Designing a minibinder for a DUF2500 family protein from Lachnospiraceae

Target sequence: MTICYIYVSFIISKIKKKEGKIMKLTMNANYLNRESKPGIKDPNKINYTVLFMQGTDTVTLYTTEQVFNNLEIVPPMTECKVSLDYNSQYRSLRLMDVQPIKK

Starting binder sequence: NSPEEDERRRQYNLELGREIIRDFAEMLRSRGFYVSESVVQRAIRRLERELKSGDMMEFIMLAAPILKMIFEIAAAQ

Modelled complex:
């Protein structure tokens, strides 16, 4: 199928106007649990999630296999410094790093 | 990517697509073409019906033929 460049060019110009930015965020939270599950749309893709608690609030965050595996040795209720990427275009959060807080 | 993130991307792309369709129709109108509101709504409904994921390439490959349809209808009048 051949698509004329003029239509694609118009679309791309509008996408560039709306391009989102990645904001780096940090928070402290207690690690509770982690889970891996096959993807609904692609069962060969594994989704990794981590549950954190901050006061009475909880949040579940998607993450990478590397971060997920690094949490294997972290006990539940360990306070951690949590690094997040916020994509303002999709309004989505992704867990990028977890560092247990010592002392 | 998570199912929630994919759906959020799909919804974002739907809103973007509605804006793009209207901007394209307005650009054609400014060039002297007749583009009825019914054609604009038909284009939007096609996008809403056919966009299945948050994939950007799927969005581009779907939106481009929709814009082509709008122009072809306008040019035939």
């Amino acid at each position: 199928m051949t698509i004329c460049y003029i239509y694609v060019s118009f679309i791309i110009s509008k996408i560039k106007k709306k391009e989102g930015k990645i904001m780096k965020l940090t928070m402290n939270a207690n690690y509770l649990n982690r889970e891996s599950k096959p993807g609904i749309k692609d069962p060969n893709k594994i989704n990794y999630t981590v549950l954190f608690m901050q006061g009475t609030d909880t949040v579940t965050l998607y993450t990478t296999e590397q971060v997920f595996n690094n949490l294997e040795i972290v006990p539940p209720m360990t306070e951690c410094k949590v690094s997040l990427d916020y994509n303002s275009q999709y309004r989505s959060l992704r867990l990028m790093d977890v560092q247990p807080i010592k002392k | 990517n998570s199912p929630e993130e994919d759906e959020r991307r799909r919804q974002y792309n739907l809103e973007l697509g509605r804006e793009i369709i209207r901007d394209f129709a307005e650009m054609l109108r400014s060039r002297g073409f007749y583009v009825s509101e019914s054609v604009v709504q038909r284009a939007i409904r096609r996008l809403e019906r056919e966009l299945k994921s948050g994939d950007m390439m799927e969005f581009i490959m779907l939106a481009a033929p929709i814009l082509k349809m709008i122009f072809e209808i306008a040019a035939a009048q």

Every structure and outcome here comes from a predictive model, and no binding was measured.

1. What happens when the starting binder takes Glu4→Thr, Glu19→Gln, Ile20→Met and Ala63→Lys? Glu4 grazes the target's Tyr62 and Glu19 forms a salt bridge with its Lys18, while Ile20 rests against target Phe10, Ile11 and Lys14, and Ala63 against Ile11. The result is a predicted loss, with no reliable placement of the binder. Removing a charge pair or putting lysine beside a nonpolar helix face could each be responsible. The starting design remains the running best.

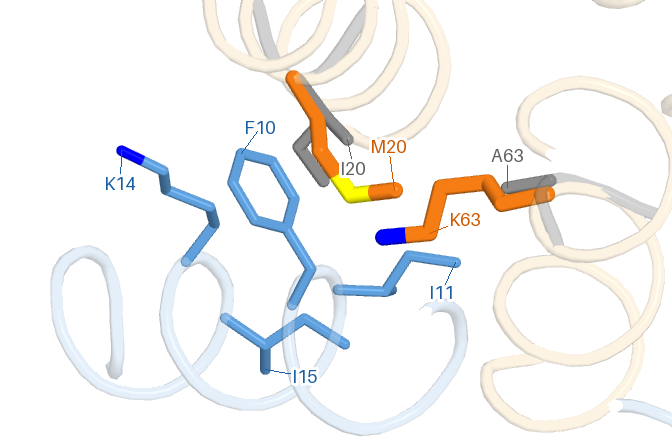
Ile20→Met and Ala63→Lys overlaid on the earlier pose near target Phe10, Ile11, Lys14 and Ile15, with old side chains gray, new ones orange and target residues blue. Dashes in these pictures mark polar contacts in a single prediction; a bond that most other predictions lack is treated as absent in the text.

2. How does a candidate with Asp6→Glu and Asn13→Leu fare? Asp6 forms a salt bridge with target Lys41, and Asn13 has no lasting contact. The prediction is essentially unchanged, and neither replacement is kept. Glu6 loses the bridge and Leu13 only brushes target Tyr90, which suggests that the bridge contributes little.

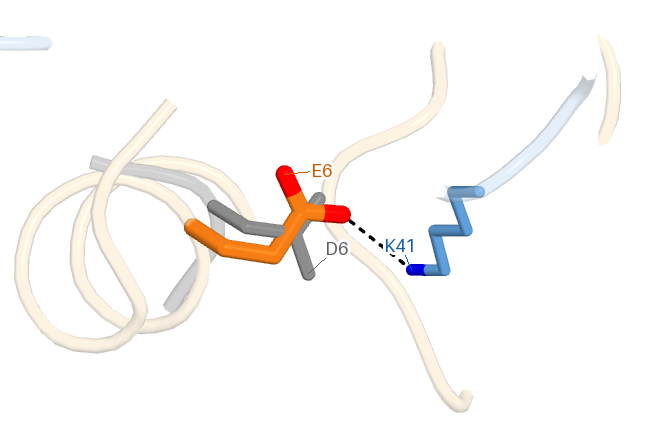
Asp6→Glu near target Lys41, with the old binder overlaid on the new pose.

3. What if Asp6→Glu comes with Glu19→Asp, Arg42→Glu and Phe71→Tyr? Asp6 and Glu19 pair with target Lys41 and Lys18, Arg42 has no regular partner, and Phe71 grazes target Tyr7. There is no clear predicted gain or loss, so the running best stands. Asp19 preserves its salt bridge and Tyr71 settles against Tyr7, while Glu6 and Glu42 make no lasting contact. Binder Tyr12 loses a hydrogen bond to the Lys18 backbone. Either acid appears to serve at position 19.

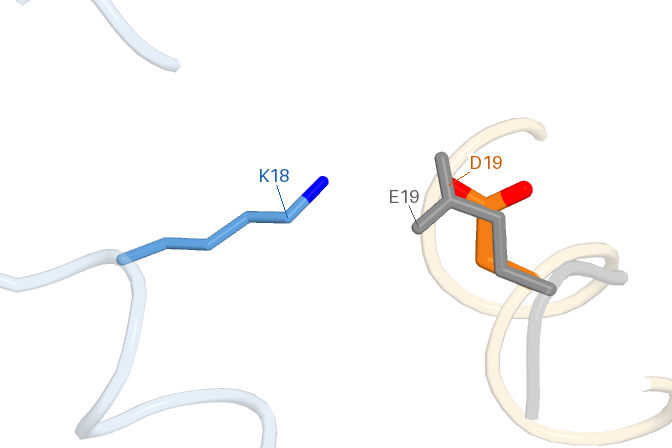
Glu19→Asp beside target Lys18.

4. What follows from Arg8→Tyr, Glu19→Gln and Ala63→Pro? Arg8 hydrogen-bonds to the backbone of target Arg91, Glu19 pairs with target Lys18, and Ala63 touches target Ile11. This candidate is dropped as a predicted loss. The model cannot dock it with confidence. Proline may distort the binder's third helix, and glutamine again removes the charge facing Lys18, but neither effect is isolated.

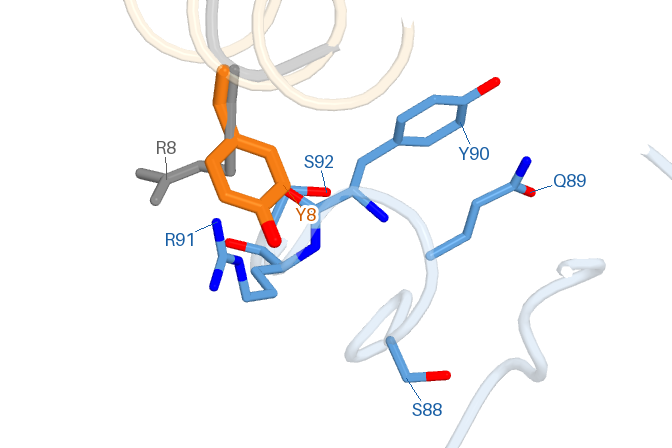
Arg8→Tyr overlaid on the earlier pose, beside target Ser88 through Ser92.

5. Where do Glu4→Trp, Arg8→Val, Phe24→Met and Phe71→Leu lead? Glu4 and Phe71 only graze target Tyr62 and Tyr7 respectively, Arg8 bonds to the target's Arg91 backbone, and Phe24 lies against its Tyr7 and Phe10. A predicted gain makes this the running best. The binder shifts, and Trp4 nestles among Met27, Ala29, Phe52, Gln54, Val59 and Leu84 on the target's strands. Val8 meets target Leu25, Tyr86 and Leu93, Met24 keeps the phenylalanine's partners, and Leu71 rests on Tyr7. Covering this largely nonpolar strand surface probably outweighs losing the Asp6 salt bridge and bringing binder Arg9 near the like-charged target Arg91.

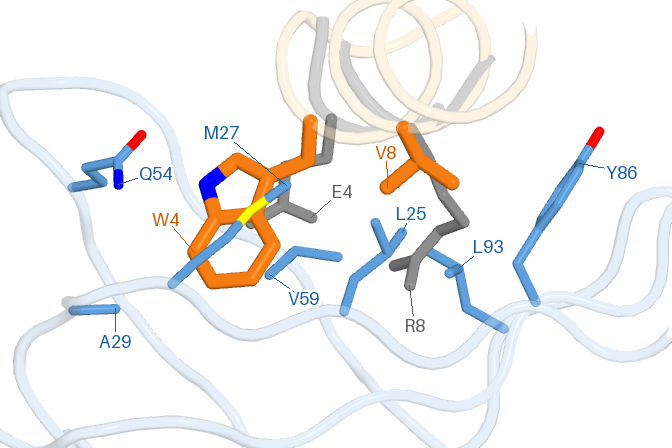
Glu4→Trp and Arg8→Val among target Leu25, Met27, Val59, Tyr86 and Leu93, with the old binder overlaid on the new pose.

6. What is the effect of Leu16→Gln with Asp23→Val? Leu16 lies against target Ile15 and Lys18, while Asp23 touches target Phe10 and forms a salt bridge with Lys14. The predicted loss is large, and the pair is discarded. No dependable complex emerges, perhaps because a nonpolar contact and a charge pair on the target helix are disturbed together.

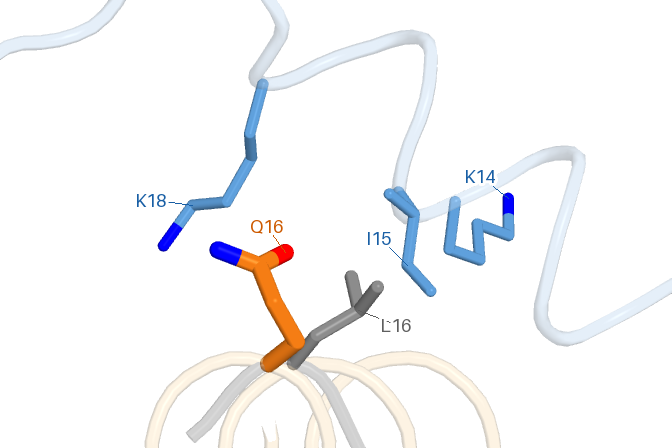
Leu16→Gln near target Lys14, Ile15 and Lys18.

7. How do Ile60→Val and Met61→Tyr compare with the running best? Ile60 contacts target Val8 and Ile15, and Met61 skims target Ile3. The candidate comes out about level and is not adopted. The shorter Val60 keeps Val8 but no longer reaches Ile15, and Tyr61 finds no stable partner. Neither lost contact seems essential.

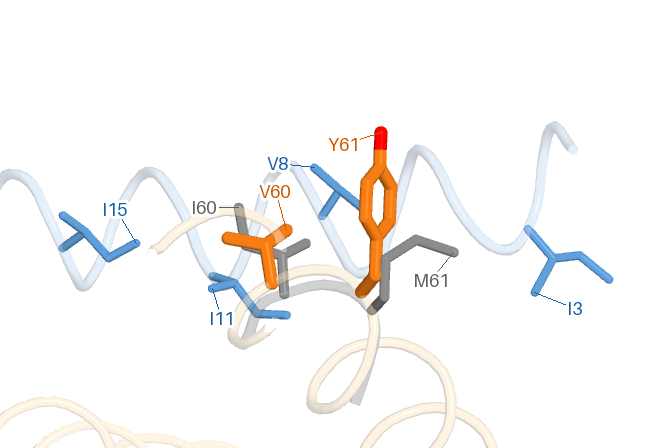
Ile60→Val and Met61→Tyr near target Ile3, Val8, Ile11 and Ile15.

8. What happens when Trp4→Glu and Leu71→Phe restore two starting residues? Trp4 occupies the target pocket around Met27, Phe52 and Val59, and Leu71 touches target Tyr7. The reversal brings a predicted loss and is not kept. The binder's placement becomes uncertain. Trp4 is the likelier cause, since a charged glutamate is a poor substitute for a broad ring in a nonpolar pocket, although position 71 also changes.

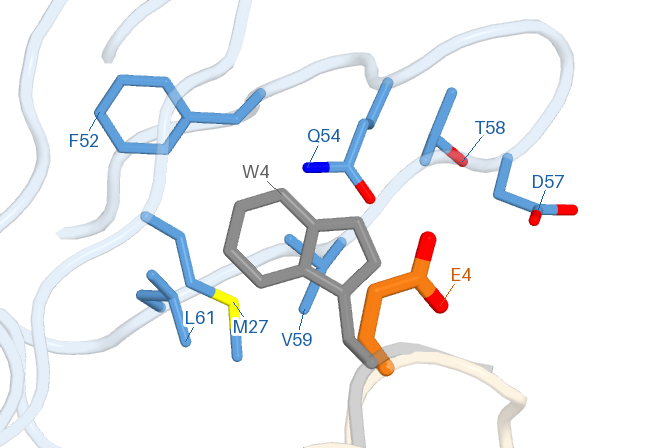
Trp4→Glu overlaid on the earlier pose, near target Met27, Phe52, Gln54 and Val59.

9. What comes of Glu7→Val, Tyr12→Trp and Met61→Lys? Glu7 touches target Met27, and Met61 skims target Ile3. Tyr12 lies against target Met23, Tyr86 and Ser88 and hydrogen-bonds to the Lys18 backbone. Together they give a large predicted gain and become part of the running best. Trp12 gives up the hydrogen bond but spans target Lys18, Lys21, Met23, Tyr86 and Ser88, while Val7 and Lys61 have no lasting contacts. Binder Trp4 now reaches target Leu61, and binder Arg9 meets Tyr86 and bonds to the Arg91 backbone. The wider ring, bridging the target's helix and strands, is a plausible cause, though it is not tested alone.

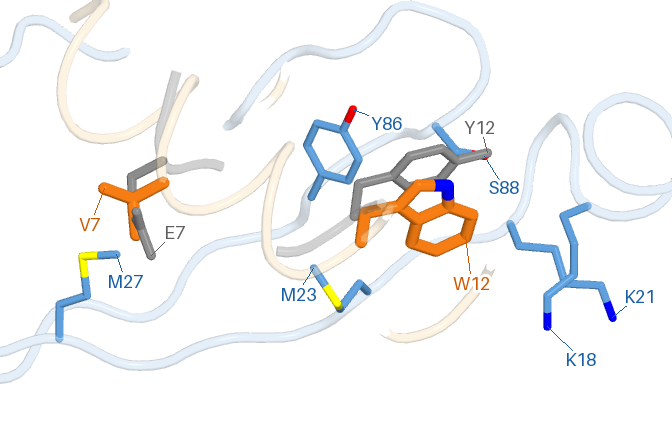
Tyr12→Trp and Glu7→Val with target Lys18, Lys21, Met23, Met27, Tyr86 and Ser88.

10. How does the binder respond to Asn1→Leu, Leu16→Gln, Asp23→His and Ala64→Ser? Asn1 brushes target Thr58 and Val59, and Ala64 brushes target Tyr7, Val8 and Ile11. Leu16 rests on the target's Ile15 and Lys18, and Asp23 touches its Phe10 and pairs with Lys14. A large predicted loss rules the candidate out. The model finds no convincing arrangement. As in candidate 6, positions 16 and 23 change together, and histidine probably cannot match aspartate as a partner for lysine.

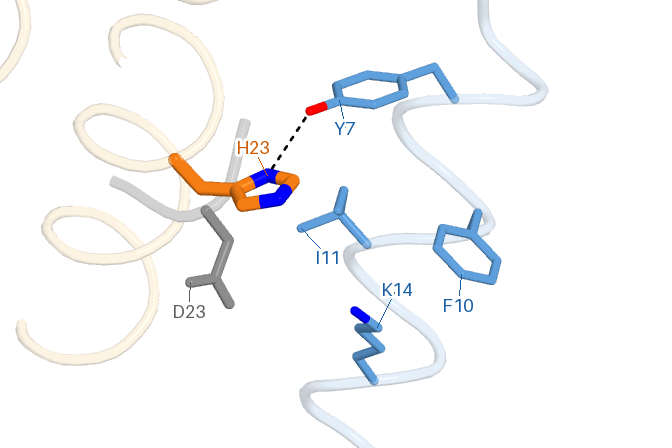
Asp23→His near target Tyr7, Phe10, Ile11 and Lys14.

11. What do Glu5→Met and Arg9→Gly do? Glu5 touches target Leu93. Arg9 contacts target Tyr86 and Arg91, bonding to the latter's backbone while sitting near its positive charge. The pair yields a predicted gain and is carried forward. Met5 stretches across target Tyr86, Arg91, Ser92 and Leu93, and Gly9 makes no regular contact. Binder Trp4 adds target Val82, and binder Val7 meets Met27. Better nonpolar coverage and relief of charge repulsion may both contribute.

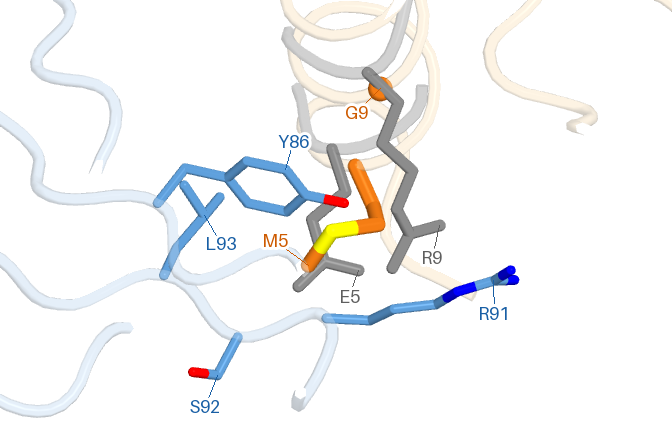
Glu5→Met and Arg9→Gly beside target Tyr86, Arg91, Ser92 and Leu93.

12. What about Leu16→Phe with Asp23→Val? Leu16 still lies against target Ile15 and Lys18, and Asp23 against target Phe10 and its salt-bridge partner Lys14. The model returns a large predicted loss, so the running best holds. No trustworthy pose is found. Position 16 stays nonpolar this time, which points toward the missing aspartate, but the bulkier phenylalanine might also fit poorly.

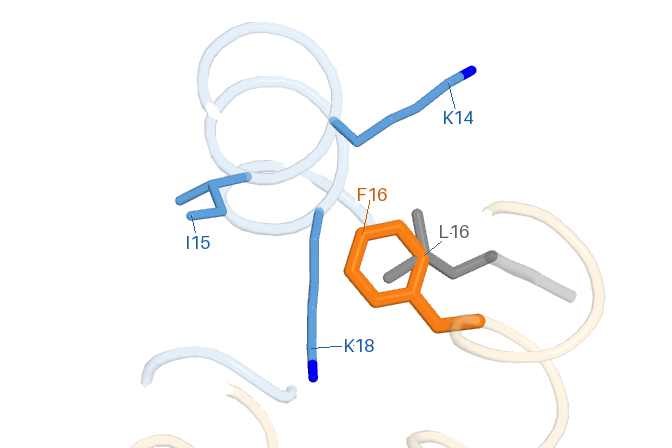
Leu16→Phe near target Lys14, Ile15 and Lys18.

13. How do Ile20→Val, Ile60→Val and Ala63→Val affect the complex? On the target helix, Ile20 touches Phe10, Ile11 and Lys14, Ile60 touches Val8 and Ile15, and Ala63 touches Ile11. The prediction hardly moves, and the replacements are left behind. Val20 lets go of Ile11, Val60 trades Ile15 for Ile11, Val63 keeps Ile11, and binder Phe59 now reaches it too. This face seems to accept modest size changes among aliphatic side chains, perhaps because neighbors compensate.

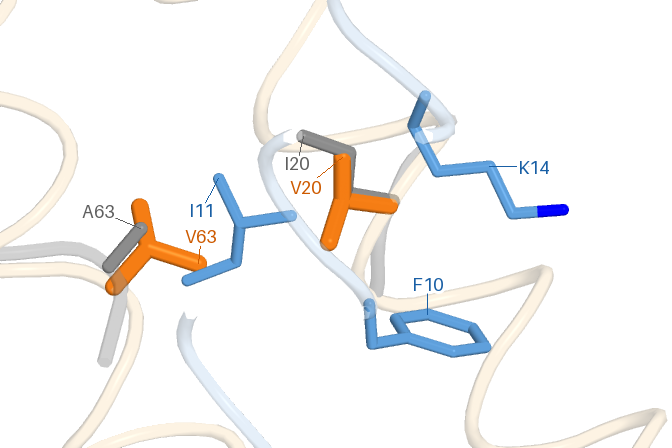
Ile20→Val and Ala63→Val against target Phe10, Ile11 and Lys14.

14. What results from Val7→Met and Leu67→Met? Val7 contacts target Met27, and Leu67 contacts target Tyr7 and Ile11. It is a predicted loss, and neither is retained. Both methionines keep those partners and Met67 adds target Phe10, while binder Asp23 loses its touch on Phe10. The contacts do not clearly explain the outcome.

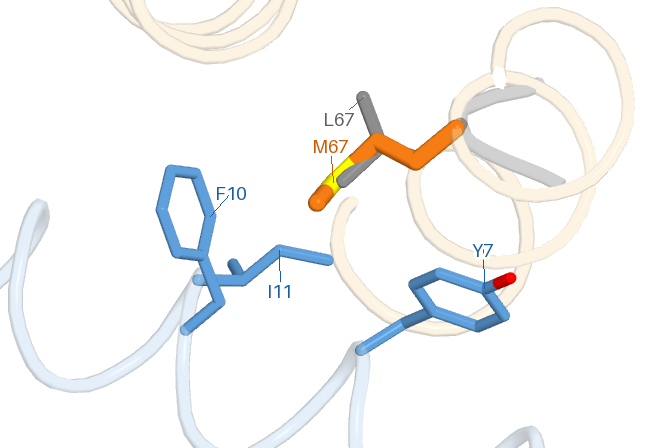
Leu67→Met near target Tyr7, Phe10 and Ile11.

15. How does a candidate carrying Val8→Ala and Met24→Phe do? Val8 sits against target Leu25, Tyr86 and Leu93, and Met24 by now touches only target Phe10. The running best passes to this candidate with a predicted gain. Ala8 keeps just Tyr86, while the restored Phe24 meets both Tyr7 and Phe10. Aromatic packing may help, or alanine, which favors helices, may seat the first helix better. Their shares cannot be separated.

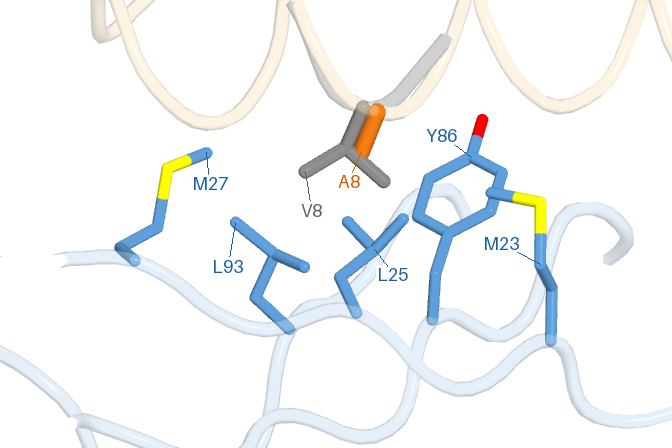
Val8→Ala near target Met23, Leu25, Met27, Tyr86 and Leu93.

16. What changes with Pro3→Ile, Met56→Leu and Leu71→Arg? The old residues touch target Asp57, Ile15 and Tyr7, respectively. The candidate shows a predicted loss and is set aside. Each new side chain keeps the same partner, so the contacts leave the reason open.

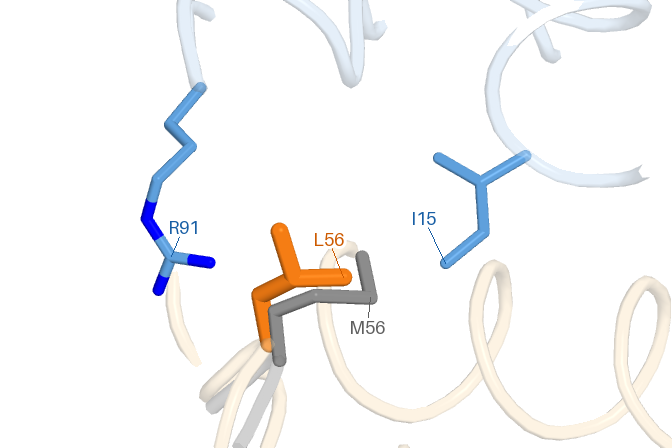
Met56→Leu with target Ile15 and Arg91.

17. What is the outcome of Trp4→Val, Asp23→Leu and Lys68→Gly? Trp4 fills the target's strand pocket and hydrogen-bonds to its Gln54, Asp23 touches target Phe10 and pairs with Lys14, and Lys68 lies along target Tyr7. The predicted loss is large, and the running best stays. The binder can no longer be placed reliably. Valine is probably too small for the pocket, but the removed salt bridge and a glycine within a helix are also possible causes.

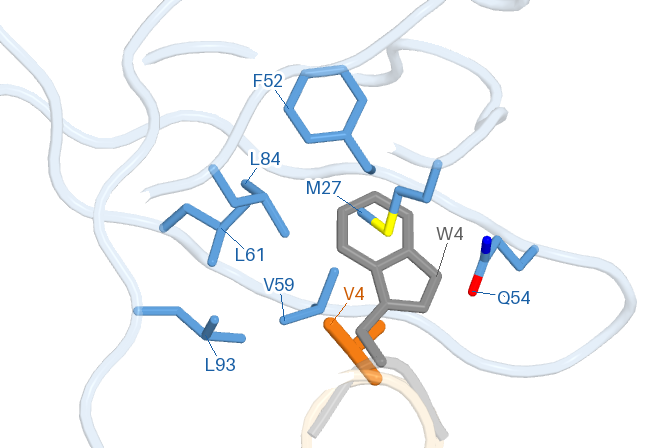
Trp4→Val among target Met27, Phe52, Gln54, Val59, Leu61, Leu84 and Leu93.

18. What do Trp4→Tyr and Leu71→Met bring? Trp4 contacts target Met27, Ala29, Phe52, Gln54, Val59, Leu61, Val82 and Leu84, and Leu71 touches target Tyr7. They bring a large predicted loss and are rejected. Tyr4 reaches only Met27, Gln54 and Val59 and lacks the hydrogen bond to Gln54, and binder Val7 slips off Met27. Since Met71 keeps its contact, the likeliest explanation is that the pocket needs tryptophan's larger double ring.

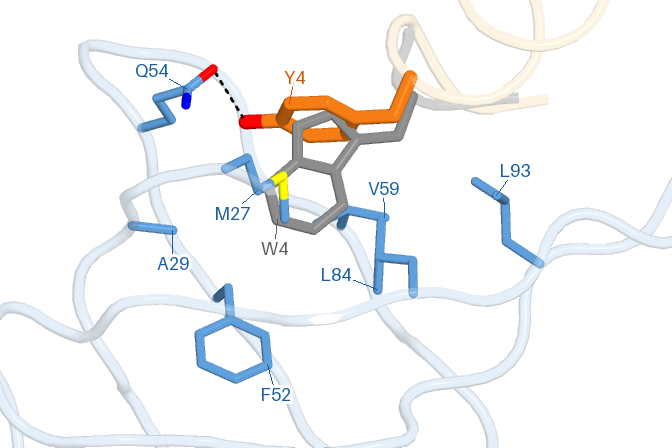
Trp4→Tyr among target Met27, Ala29, Phe52, Gln54, Val59, Leu84 and Leu93.

19. How do Pro3→Asn, Ile20→Asn, Met56→Ile and Pro65→Ile turn out? Pro3 touches target Asp57, Ile20 lies against target Phe10, Ile11 and Lys14, Met56 touches target Ile15, and Pro65 skims target Met1 and Ile3. The set is discarded after a large predicted loss. The model settles on no credible complex. Polar asparagine probably suits the nonpolar patch at position 20 poorly, where valine is tolerated, though the other replacements may contribute.

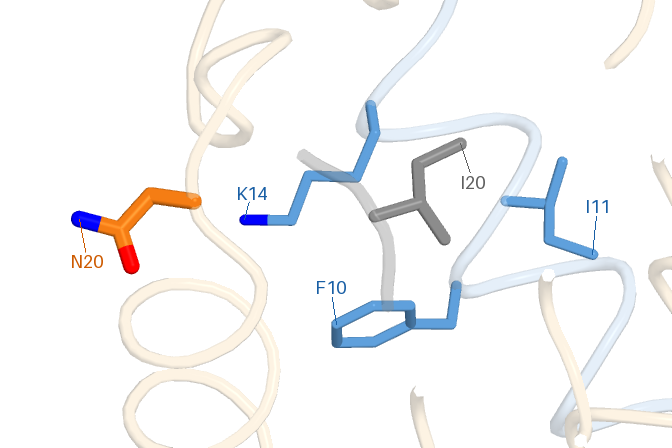
Ile20→Asn overlaid on the earlier pose, near target Phe10, Ile11 and Lys14.

Candidate 15 is the best overall, with a large predicted gain over the start and a confidently modelled interface. It carries Glu4→Trp, Glu5→Met, Glu7→Val, Arg8→Ala, Arg9→Gly, Tyr12→Trp, Met61→Lys and Phe71→Leu.

Final binder sequence: NSPWMDVAGRQWNLELGREIIRDFAEMLRSRGFYVSESVVQRAIRRLERELKSGDMMEFIKLAAPILKMILEIAAAQ

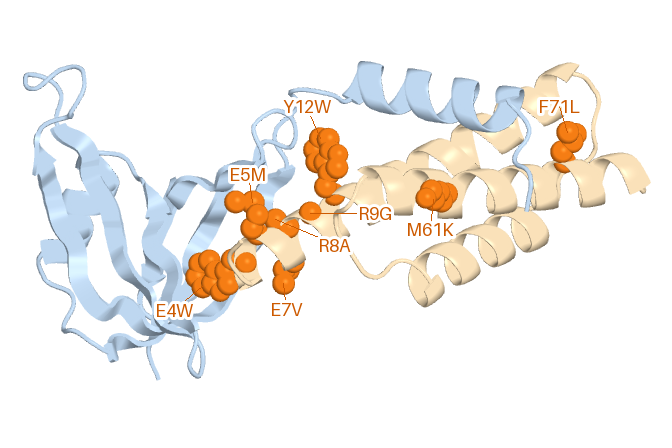
The whole final complex, with the target pale blue, the binder pale orange and side chains that differ from the start as orange spheres.

The predictions favor a binder that covers both the target's strands and its helix. On the strands, they favor tryptophan at binder position 4 in the pocket around target Met27, Phe52 and Leu84, methionine at 5 near target Tyr86 and Leu93, a small residue at 8 and no positive charge at 9. Tryptophan at 12 links this surface to target Lys18 and Lys21. Along the target helix, they favor binder Leu16 and Phe24, aliphatic side chains at 20, 60, 63 and 67, and acids at 19 and 23 facing target Lys18 and Lys14.

The predictions argue most strongly against shrinking Trp4 or removing Asp23, and more tentatively against neutralizing position 19, making position 20 polar, or putting lysine or proline at 63. Every candidate combines several replacements, so these preferences remain inferences.